The target is a bacterial mRNA interferase, an enzyme that cleaves messenger RNA. The site addressed by this antibody Fv spans strands and loops, where a small hydrophobic patch lies among many charged side chains.

Target sequence: MTDFKQRDIYWIDLEPTKGAETRKLRPCVIIQSDLVNVQSRTVIVAPLLLQHKPWPFAVNLEPTEKNGLDKDRHINLKQLRAVDISRIGKKQGRLENRYKDPIKAALMIIFDL

Starting Fv: VH: QVQLVQSGAEVKKPGSSVKVSCKASGYTFTSGNIEWVRQAPGQGLEWMGIIYTGDGDTDYNQRFKGRVTITADESTSTAYMELSSLRSEDTAVYYCARSPPRGPSYYDLWGQGTLVTVSS VL: DIVMTQTPLSLSVTPGQPASISCRSSQSLDSDDGYGFLHWYLQKPGQSPQLLIYEISKRASGVPDRFSGSGSGTDFTLKISRVEAEDVGVYYCMQSRYRSDTFGQGTKLEIK

Computed backbone of the complex, before any changes:
Amino acid sequence: MTDFKQRDIYWIDLEPTKGAETRKLRPCVIIQSDLVNVQSRTVIVAPLLLQHKPWPFAVNLEPTEKNGLDKDRHINLKQLRAVDISRIGKKQGRLENRYKDPIKAALMIIFDL
Amino acid sequence: QVQLVQSGAEVKKPGSSVKVSCKASGYTFTSGNIEWVRQAPGQGLEWMGIIYTGDGDTDYNQRFKGRVTITADESTSTAYMELSSLRSEDTAVYYCARSPPRGPSYYDLWGQGTLVTVSS
Amino acid sequence: DIVMTQTPLSLSVTPGQPASISCRSSQSLDSDDGYGFLHWYLQKPGQSPQLLIYEISKRASGVPDRFSGSGSGTDFTLKISRVEAEDVGVYYCMQSRYRSDTFGQGTKLEIK
Repeated sequence: MTDFKQRDIYWIDLEPTKGAETRKLRPCVIIQSDLVNVQSRTVIVAPLLLQHKPWPFAVNLEPTEKNGLDKDRHINLKQLRAVDISRIGKKQGRLENRYKDPIKAALMIIFDL
Repeated sequence: QVQLVQSGAEVKKPGSSVKVSCKASGYTFTSGNIEWVRQAPGQGLEWMGIIYTGDGDTDYNQRFKGRVTITADESTSTAYMELSSLRSEDTAVYYCARSPPRGPSYYDLWGQGTLVTVSS
Repeated sequence: DIVMTQTPLSLSVTPGQPASISCRSSQSLDSDDGYGFLHWYLQKPGQSPQLLIYEISKRASGVPDRFSGSGSGTDFTLKISRVEAEDVGVYYCMQSRYRSDTFGQGTKLEIK
């Protein structure tokens, strides 16, 4: 039960980034393909930050029972991060399949593809 | 009358399995997840696992991973927990509990508990 | 696993007097949106646990306002402003930030 599937949403501690900043838990979505989840102690995630944003590379999310969110958020794909699986907390839910194309489009913008 | 009603007490031998049922009534089964917690005699509470009732996915406490199977039947609004390869230290009261489908997990509704006694 | 440590483990209180129970987590339970991942349950003698406080400080339905919860980071407190006979039982804190929910070892409250 250590398979972290693409589009699963988990509570993950992405801190500390600097100095005396307090560690904070936030929901993150697994971005990496399930094909690369072999023998890895890390997974590539993007944080789900509060509020919708007007940026073309922000993927705005609506709360649903399936994704487990209860507040408006956006996927911040500029903050992709490989995290050790020990940072991964409780599963929040699963991102709906309809977001796959918006995520792809946002990544193409971010990486100029 | 929102409630979780569990199956009755069981006496089992070491090496066998037990399956405890948890029937939800008075609310829509998929509007809350079902989590399982046990309590050995005179001891504290230990989380065993969860079934996400919206899609049937599960997650388990790593301590029990090889021995616990949690399932649900939406048509009967019933969750099940099966514990295999029983040992004497598995003697406990087993609870099911409801948690919210969104946000932080906390248990706002508990079953009455099912005593499982494992004796040689 | 996240270790939850309760103090005291046993508490004997004269009716009408206040009581306070401390719960400490081995890691921070803070989140970016103010969710609380620390909850309190009461298990009365011979009964299932019942939710008292969720998300640090929110009272469950039907819980009297003499119960209050507070804290942040790793340090949390449950307070009972005036203990009554019906408050007897074992109090548990629980964290739900990490994959396996974990409980404190319990605090038994008795009436003197």

None of these binders has been made or assayed; all structures and binding effects are predictions. Numbering is sequential along each chain, and binder residues are labelled heavy or light.

At the start, heavy Glu35 and light Asp101 form salt bridges with target Lys90, and heavy Asp57 pairs with target Lys91. Light Tyr35 and Phe37 cover target Trp11, while heavy Arg102 lies along the target loop from Thr64 to Asp70. Each mutant is compared with its parent, the best design so far.

## Heavy Thr30Arg

For this binder, heavy Thr30Arg is predicted to be binding-neutral. The CDR-H1 threonine only grazes target Glu65, and arginine does no more despite its complementary charge. The parent stays.

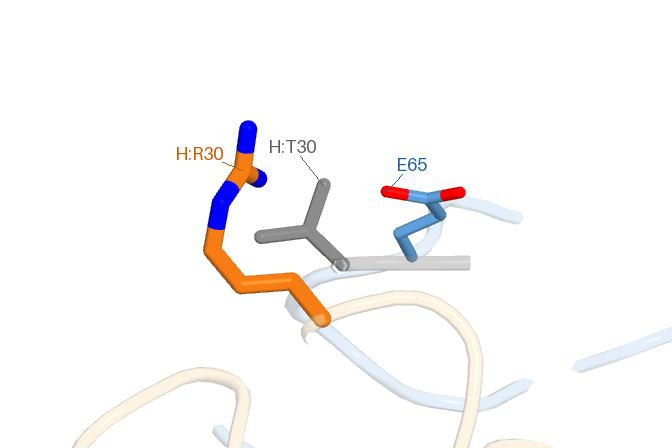
Heavy Thr30Arg beside target Glu65, with the old side chain gray, the new one orange and the target blue. The close-ups each come from a single predicted structure, whose polar contacts are dashed; the text goes by what most predictions agree on, which may be fewer bonds.

## Light Phe37Tyr

The change is light Phe37Tyr, and the computed verdict is strongly destabilizing for binding. The CDR-L1 phenylalanine rests against target Trp11 and Leu25. The mutant cannot be placed reliably, but this hydrophobic patch plausibly offers an added hydroxyl neither room nor a partner.

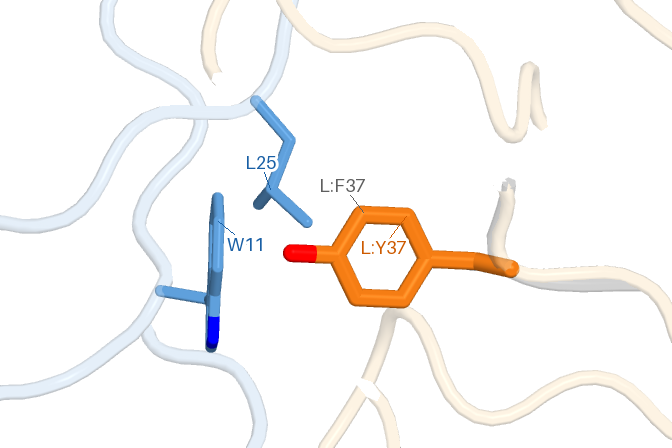
Light Phe37Tyr laid onto the parent's pose, with target Trp11 and Leu25.

## Light Ser31Lys

With light Ser31Lys, the binder is predicted to hold the target less tightly. The CDR-L1 serine skirts target Trp11 and Leu25. A long, charged side chain may fit poorly there, although the mutant's binding geometry is uncertain.

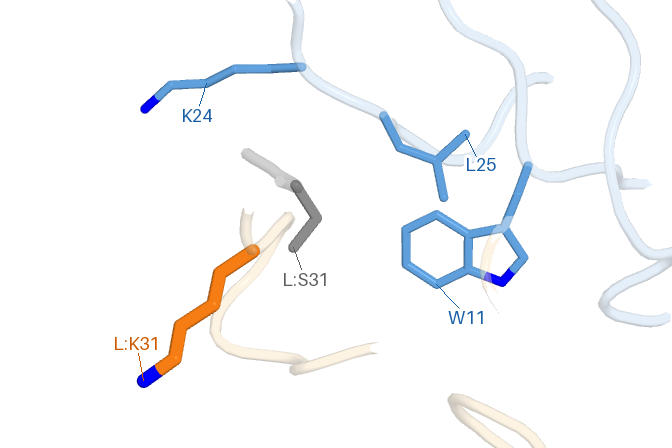
Light Ser31Lys laid onto the parent's pose, with target Trp11, Lys24 and Leu25.

## Heavy Arg102Tyr

Heavy Arg102Tyr is expected to hinder binding severely. The CDR-H3 arginine stretches across target Thr64, Gly68, Leu69 and Asp70. No dependable pose emerges for tyrosine; a rigid, neutral ring may suit this loop and its acidic residues less well than a flexible cation does.

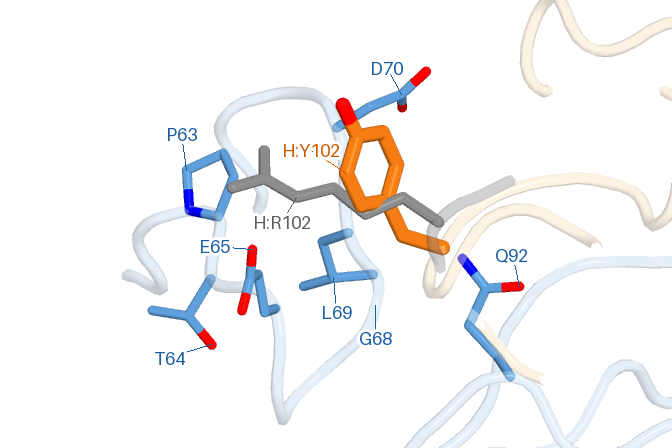
Heavy Arg102Tyr with target residues including Thr64, Gly68, Leu69 and Asp70.

## Heavy Asp57Asn/Thr58Glu

For heavy Asp57Asn/Thr58Glu, in CDR-H2, the predicted verdict is destabilizing for binding. The parent's aspartate pairs with target Lys91, while its threonine has no persistent contact. Losing that salt bridge is a likely cost, but the mutant's pose is uncertain and neither mutation is examined alone.

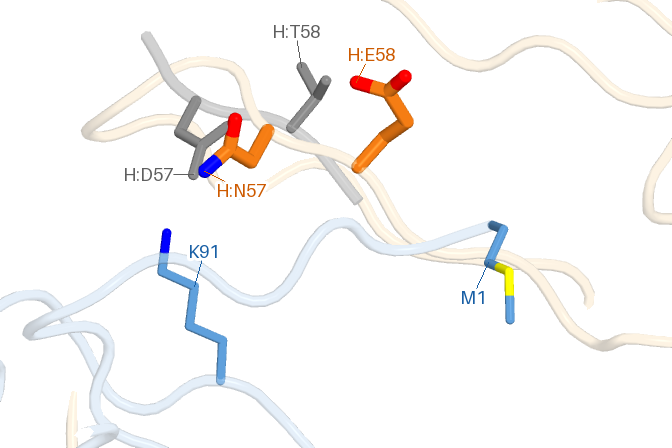
Heavy Asp57Asn/Thr58Glu with target Met1 and Lys91.

## Light Tyr98Gly

With light Tyr98Gly, the modelled binder holds the target far more tightly. The CDR-L3 tyrosine merely brushes target Gly89 and Lys90, whereas glycine makes a backbone-to-backbone hydrogen bond with that lysine. Light Arg99 also gains packing against target Ile88, and light Asp101 against target Lys90. Shedding the ring probably lets the main chain settle closer. This mutant becomes the parent.

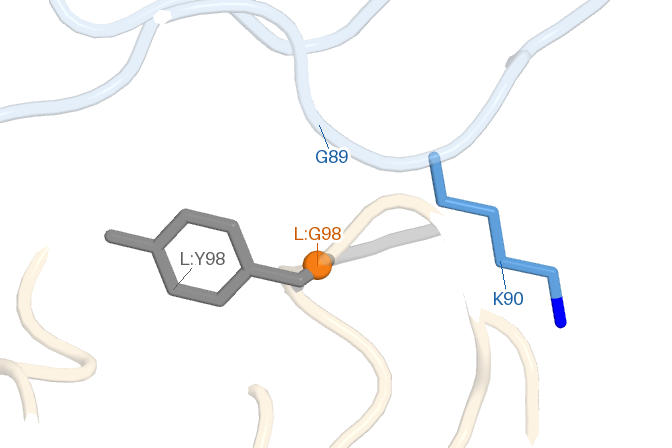
Light Tyr98Gly with target Gly89 and Lys90.

## Heavy Tyr52Phe

Heavy Tyr52Phe is predicted to help binding. The CDR-H2 residue gives up a hydrogen bond to the backbone of target Lys91 but extends its packing from that lysine to target Gln92 and Gly93. Heavy Asp59 gains packing with target Lys91, while heavy Ser105 loses it with target Lys90. Better seating of the ring seems to outweigh the lost bond, and the mutation is kept.

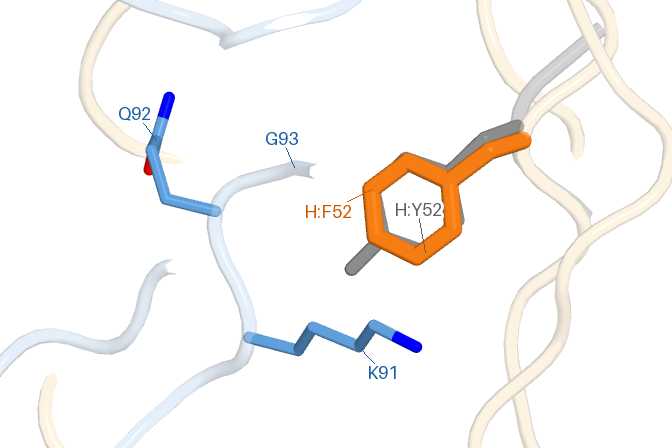
Heavy Tyr52Phe with target Lys91, Gln92 and Gly93.

## Heavy Arg102Lys/light Asp33Glu

The change is heavy Arg102Lys/light Asp33Glu, and the computed verdict is stabilizing for binding. Lysine covers the same target residues as arginine. In CDR-L1, glutamate loses a backbone hydrogen bond to target Lys71 but bridges target Arg26 as well as Arg73. Light Tyr35 gains a hydrogen bond to target Arg73, and light Arg99 leaves target Phe4. The longer acid's reach may explain the gain, though the mutations are not separated. Both carry forward.

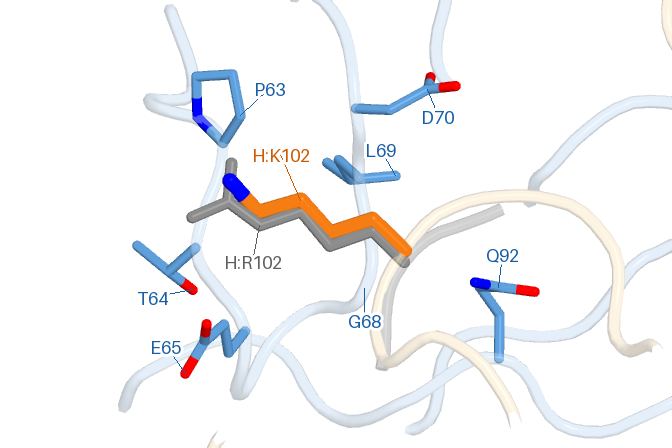
Heavy Arg102Lys with target residues including Thr64, Glu65, Leu69 and Asp70.

## Heavy Gly54Val/heavy Pro101Ser/light Asp30Val

With heavy Gly54Val/heavy Pro101Ser/light Asp30Val, the binder is expected to bind more tightly. Heavy Val54 meets target Glu65 and Lys66, where glycine has no lasting contact, and neighbouring heavy Asp55 now pairs with that lysine. Heavy Ser101 touches target Glu65 as proline does. Light Val30 replaces a glancing contact with target Leu25 by a main-chain hydrogen bond to target Arg23. No single mutation can take the credit, and all three enter the parent.

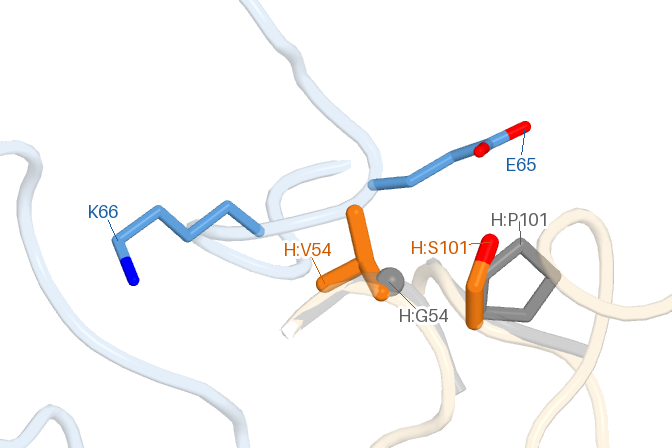
Heavy Gly54Val/Pro101Ser with target Glu65 and Lys66.

## Light Ser28Met

Light Ser28Met is predicted to be binding-neutral. The CDR-L1 serine hydrogen-bonds to the backbone of target Glu21 and leans on target Arg23. Methionine keeps neither contact, suggesting that they contribute little. Serine stays.

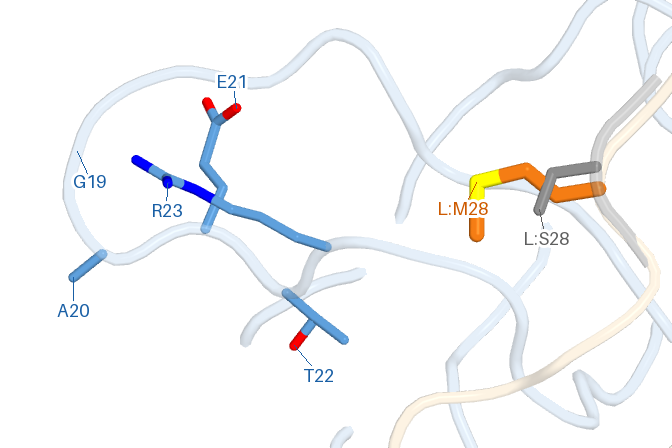
Light Ser28Met with the target loop from Gly19 to Arg23.

## Heavy Ser101Lys/heavy Lys102Phe/light Arg97Lys

For heavy Ser101Lys/heavy Lys102Phe/light Arg97Lys, the modelled verdict is destabilizing for binding. Heavy Lys101 adds hydrogen bonds to target Glu65 and Gln92, and light Lys97 pairs with target Asp13. Heavy Phe102, however, abandons target Pro63, Thr64, Glu65 and Asp70 for Pro27, Arg73 and Gln92, and heavy Gly103 loses its backbone bond to target Gly68. The ring is a reasonable suspect, given the tyrosine result, but is not isolated here. The parent stands.

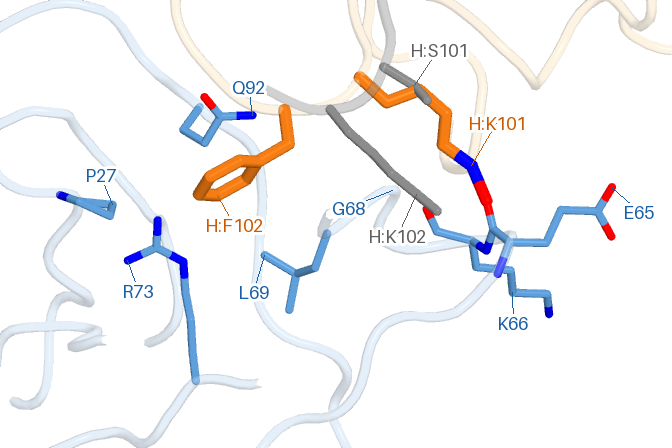
Heavy Ser101Lys/Lys102Phe with target residues including Pro27, Glu65, Gly68, Arg73 and Gln92.

## Heavy Lys102Arg

With heavy Lys102Arg, the binder is predicted to bind about as tightly. Arginine follows the same target loop and forms a salt bridge with target Glu65, to no net advantage, so lysine stays. This equivalence points to light Asp33Glu as the likelier source of the earlier paired gain.

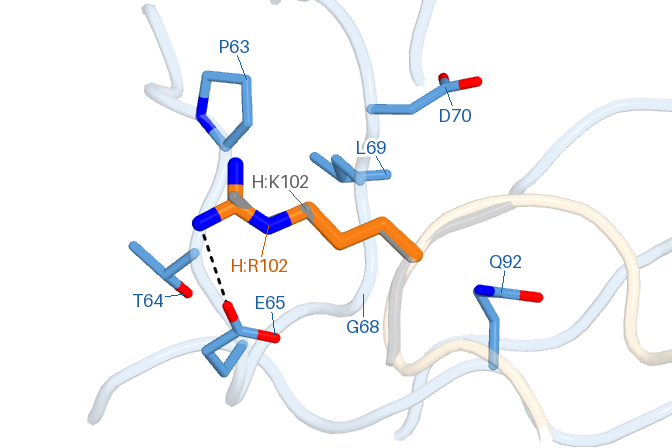
Heavy Lys102Arg with target residues including Pro63, Glu65, Leu69 and Asp70.

## Heavy Phe52Asn/light Gln27Tyr/light Tyr35Arg

Heavy Phe52Asn/light Gln27Tyr/light Tyr35Arg is expected to hinder binding. Heavy Asn52 trades packing along target Lys91 to Gly93 for a hydrogen bond to the backbone of target Glu65. Light Arg35 forms a salt bridge with target Asp70 but uncovers target Trp11, while light Tyr27 firms up a marginal contact with target Arg23. The new contacts apparently fail to repay the lost aromatic packing, and the set is dropped.

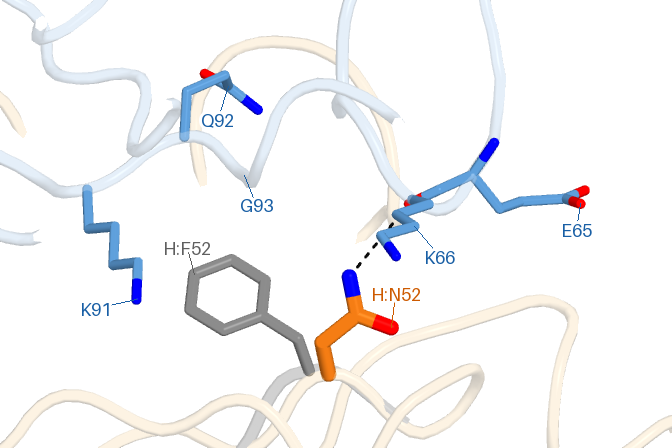
Heavy Phe52Asn with target Glu65, Lys66, Lys91, Gln92 and Gly93.

## Heavy Ser101Ile/Lys102Arg

The change is heavy Ser101Ile/Lys102Arg, and the computed verdict is neutral for binding. Isoleucine keeps serine's contact with target Glu65, and its backbone adds a hydrogen bond to target Gln92. Arginine covers most of lysine's footprint. Neither mutation is adopted.

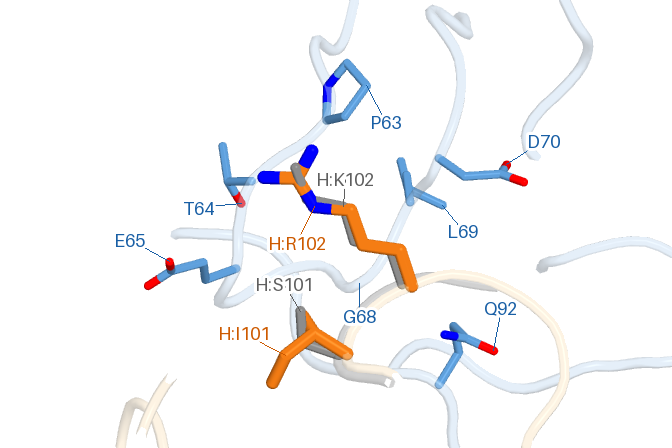
Heavy Ser101Ile/Lys102Arg with target residues including Glu65, Gly68, Asp70 and Gln92.

## Light Arg97Lys

With light Arg97Lys, the modelled binder holds the target about as tightly. Both CDR-L3 residues touch target Leu25 and bond to the backbone of target Lys90. Lysine also avoids the like charge of target Arg23 and pairs with target Asp13, while light Arg99 loses contact with target Tyr10. These shifts may cancel, and arginine stays.

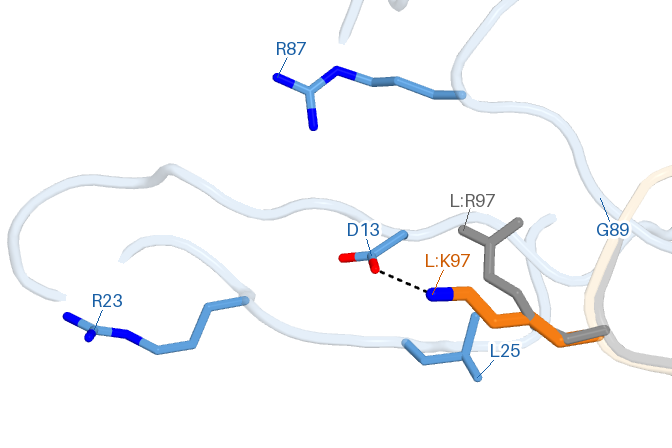
Light Arg97Lys with target Asp13, Arg23, Leu25, Arg87 and Gly89.

## Heavy Glu35Tyr

For this binder, heavy Glu35Tyr is predicted to be binding-neutral. The CDR-H1 salt bridge to target Lys90 gives way to a hydrogen bond and packing, apparently a fair exchange. Heavy Thr30 gains a hydrogen bond to target Glu65, while light Asp101 loses packing against target Lys90. The parent is retained.

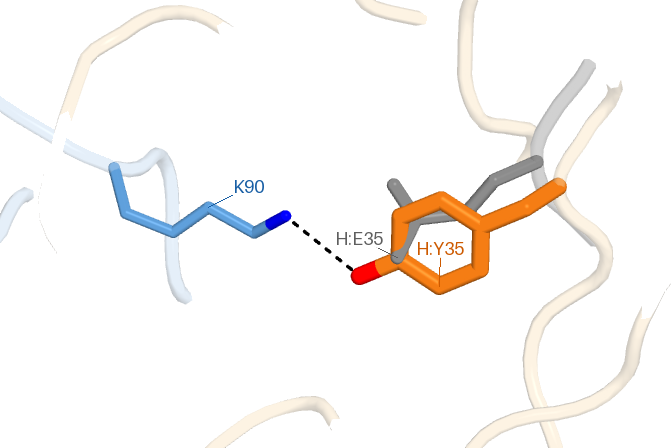
Heavy Glu35Tyr with target Lys90.

## What the target favors

The best design, predicted to bind far better than the start, carries heavy Tyr52Phe/Gly54Val/Pro101Ser/Arg102Lys and light Asp30Val/Asp33Glu/Tyr98Gly.

Final Fv: VH: QVQLVQSGAEVKKPGSSVKVSCKASGYTFTSGNIEWVRQAPGQGLEWMGIIFTVDGDTDYNQRFKGRVTITADESTSTAYMELSSLRSEDTAVYYCARSPSKGPSYYDLWGQGTLVTVSS VL: DIVMTQTPLSLSVTPGQPASISCRSSQSLVSDEGYGFLHWYLQKPGQSPQLLIYEISKRASGVPDRFSGSGSGTDFTLKISRVEAEDVGVYYCMQSRGRSDTFGQGTKLEIK

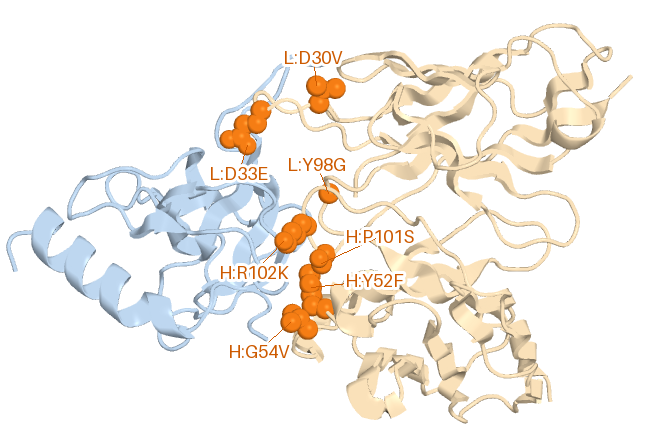
The final complex, with the target pale blue, the binder pale orange and side chains that differ from the start as orange spheres.

The predictions favor a close approach to target Lys90 through Gly93, with glycine at light 98 for backbone pairing and phenylalanine at heavy 52 for packing. Acids at heavy 35, heavy 57 and light 101 meet this segment's lysines, although tyrosine serves equally at heavy 35. The patch at target Trp11 and Leu25 prefers light Phe37, probably helped by light Tyr35, and the target loop from Pro63 to Asp70 prefers lysine or arginine at heavy 102. Light Glu33, light Val30 and heavy Val54 extend the interface, though their support comes from combined mutations.

The predictions disfavor a ring at heavy 102, a hydroxyl on light Phe37 and lysine at light 31. With less certainty, they also argue against neutralizing heavy Asp57 or exchanging the rings at heavy 52 and light 35 for polar side chains.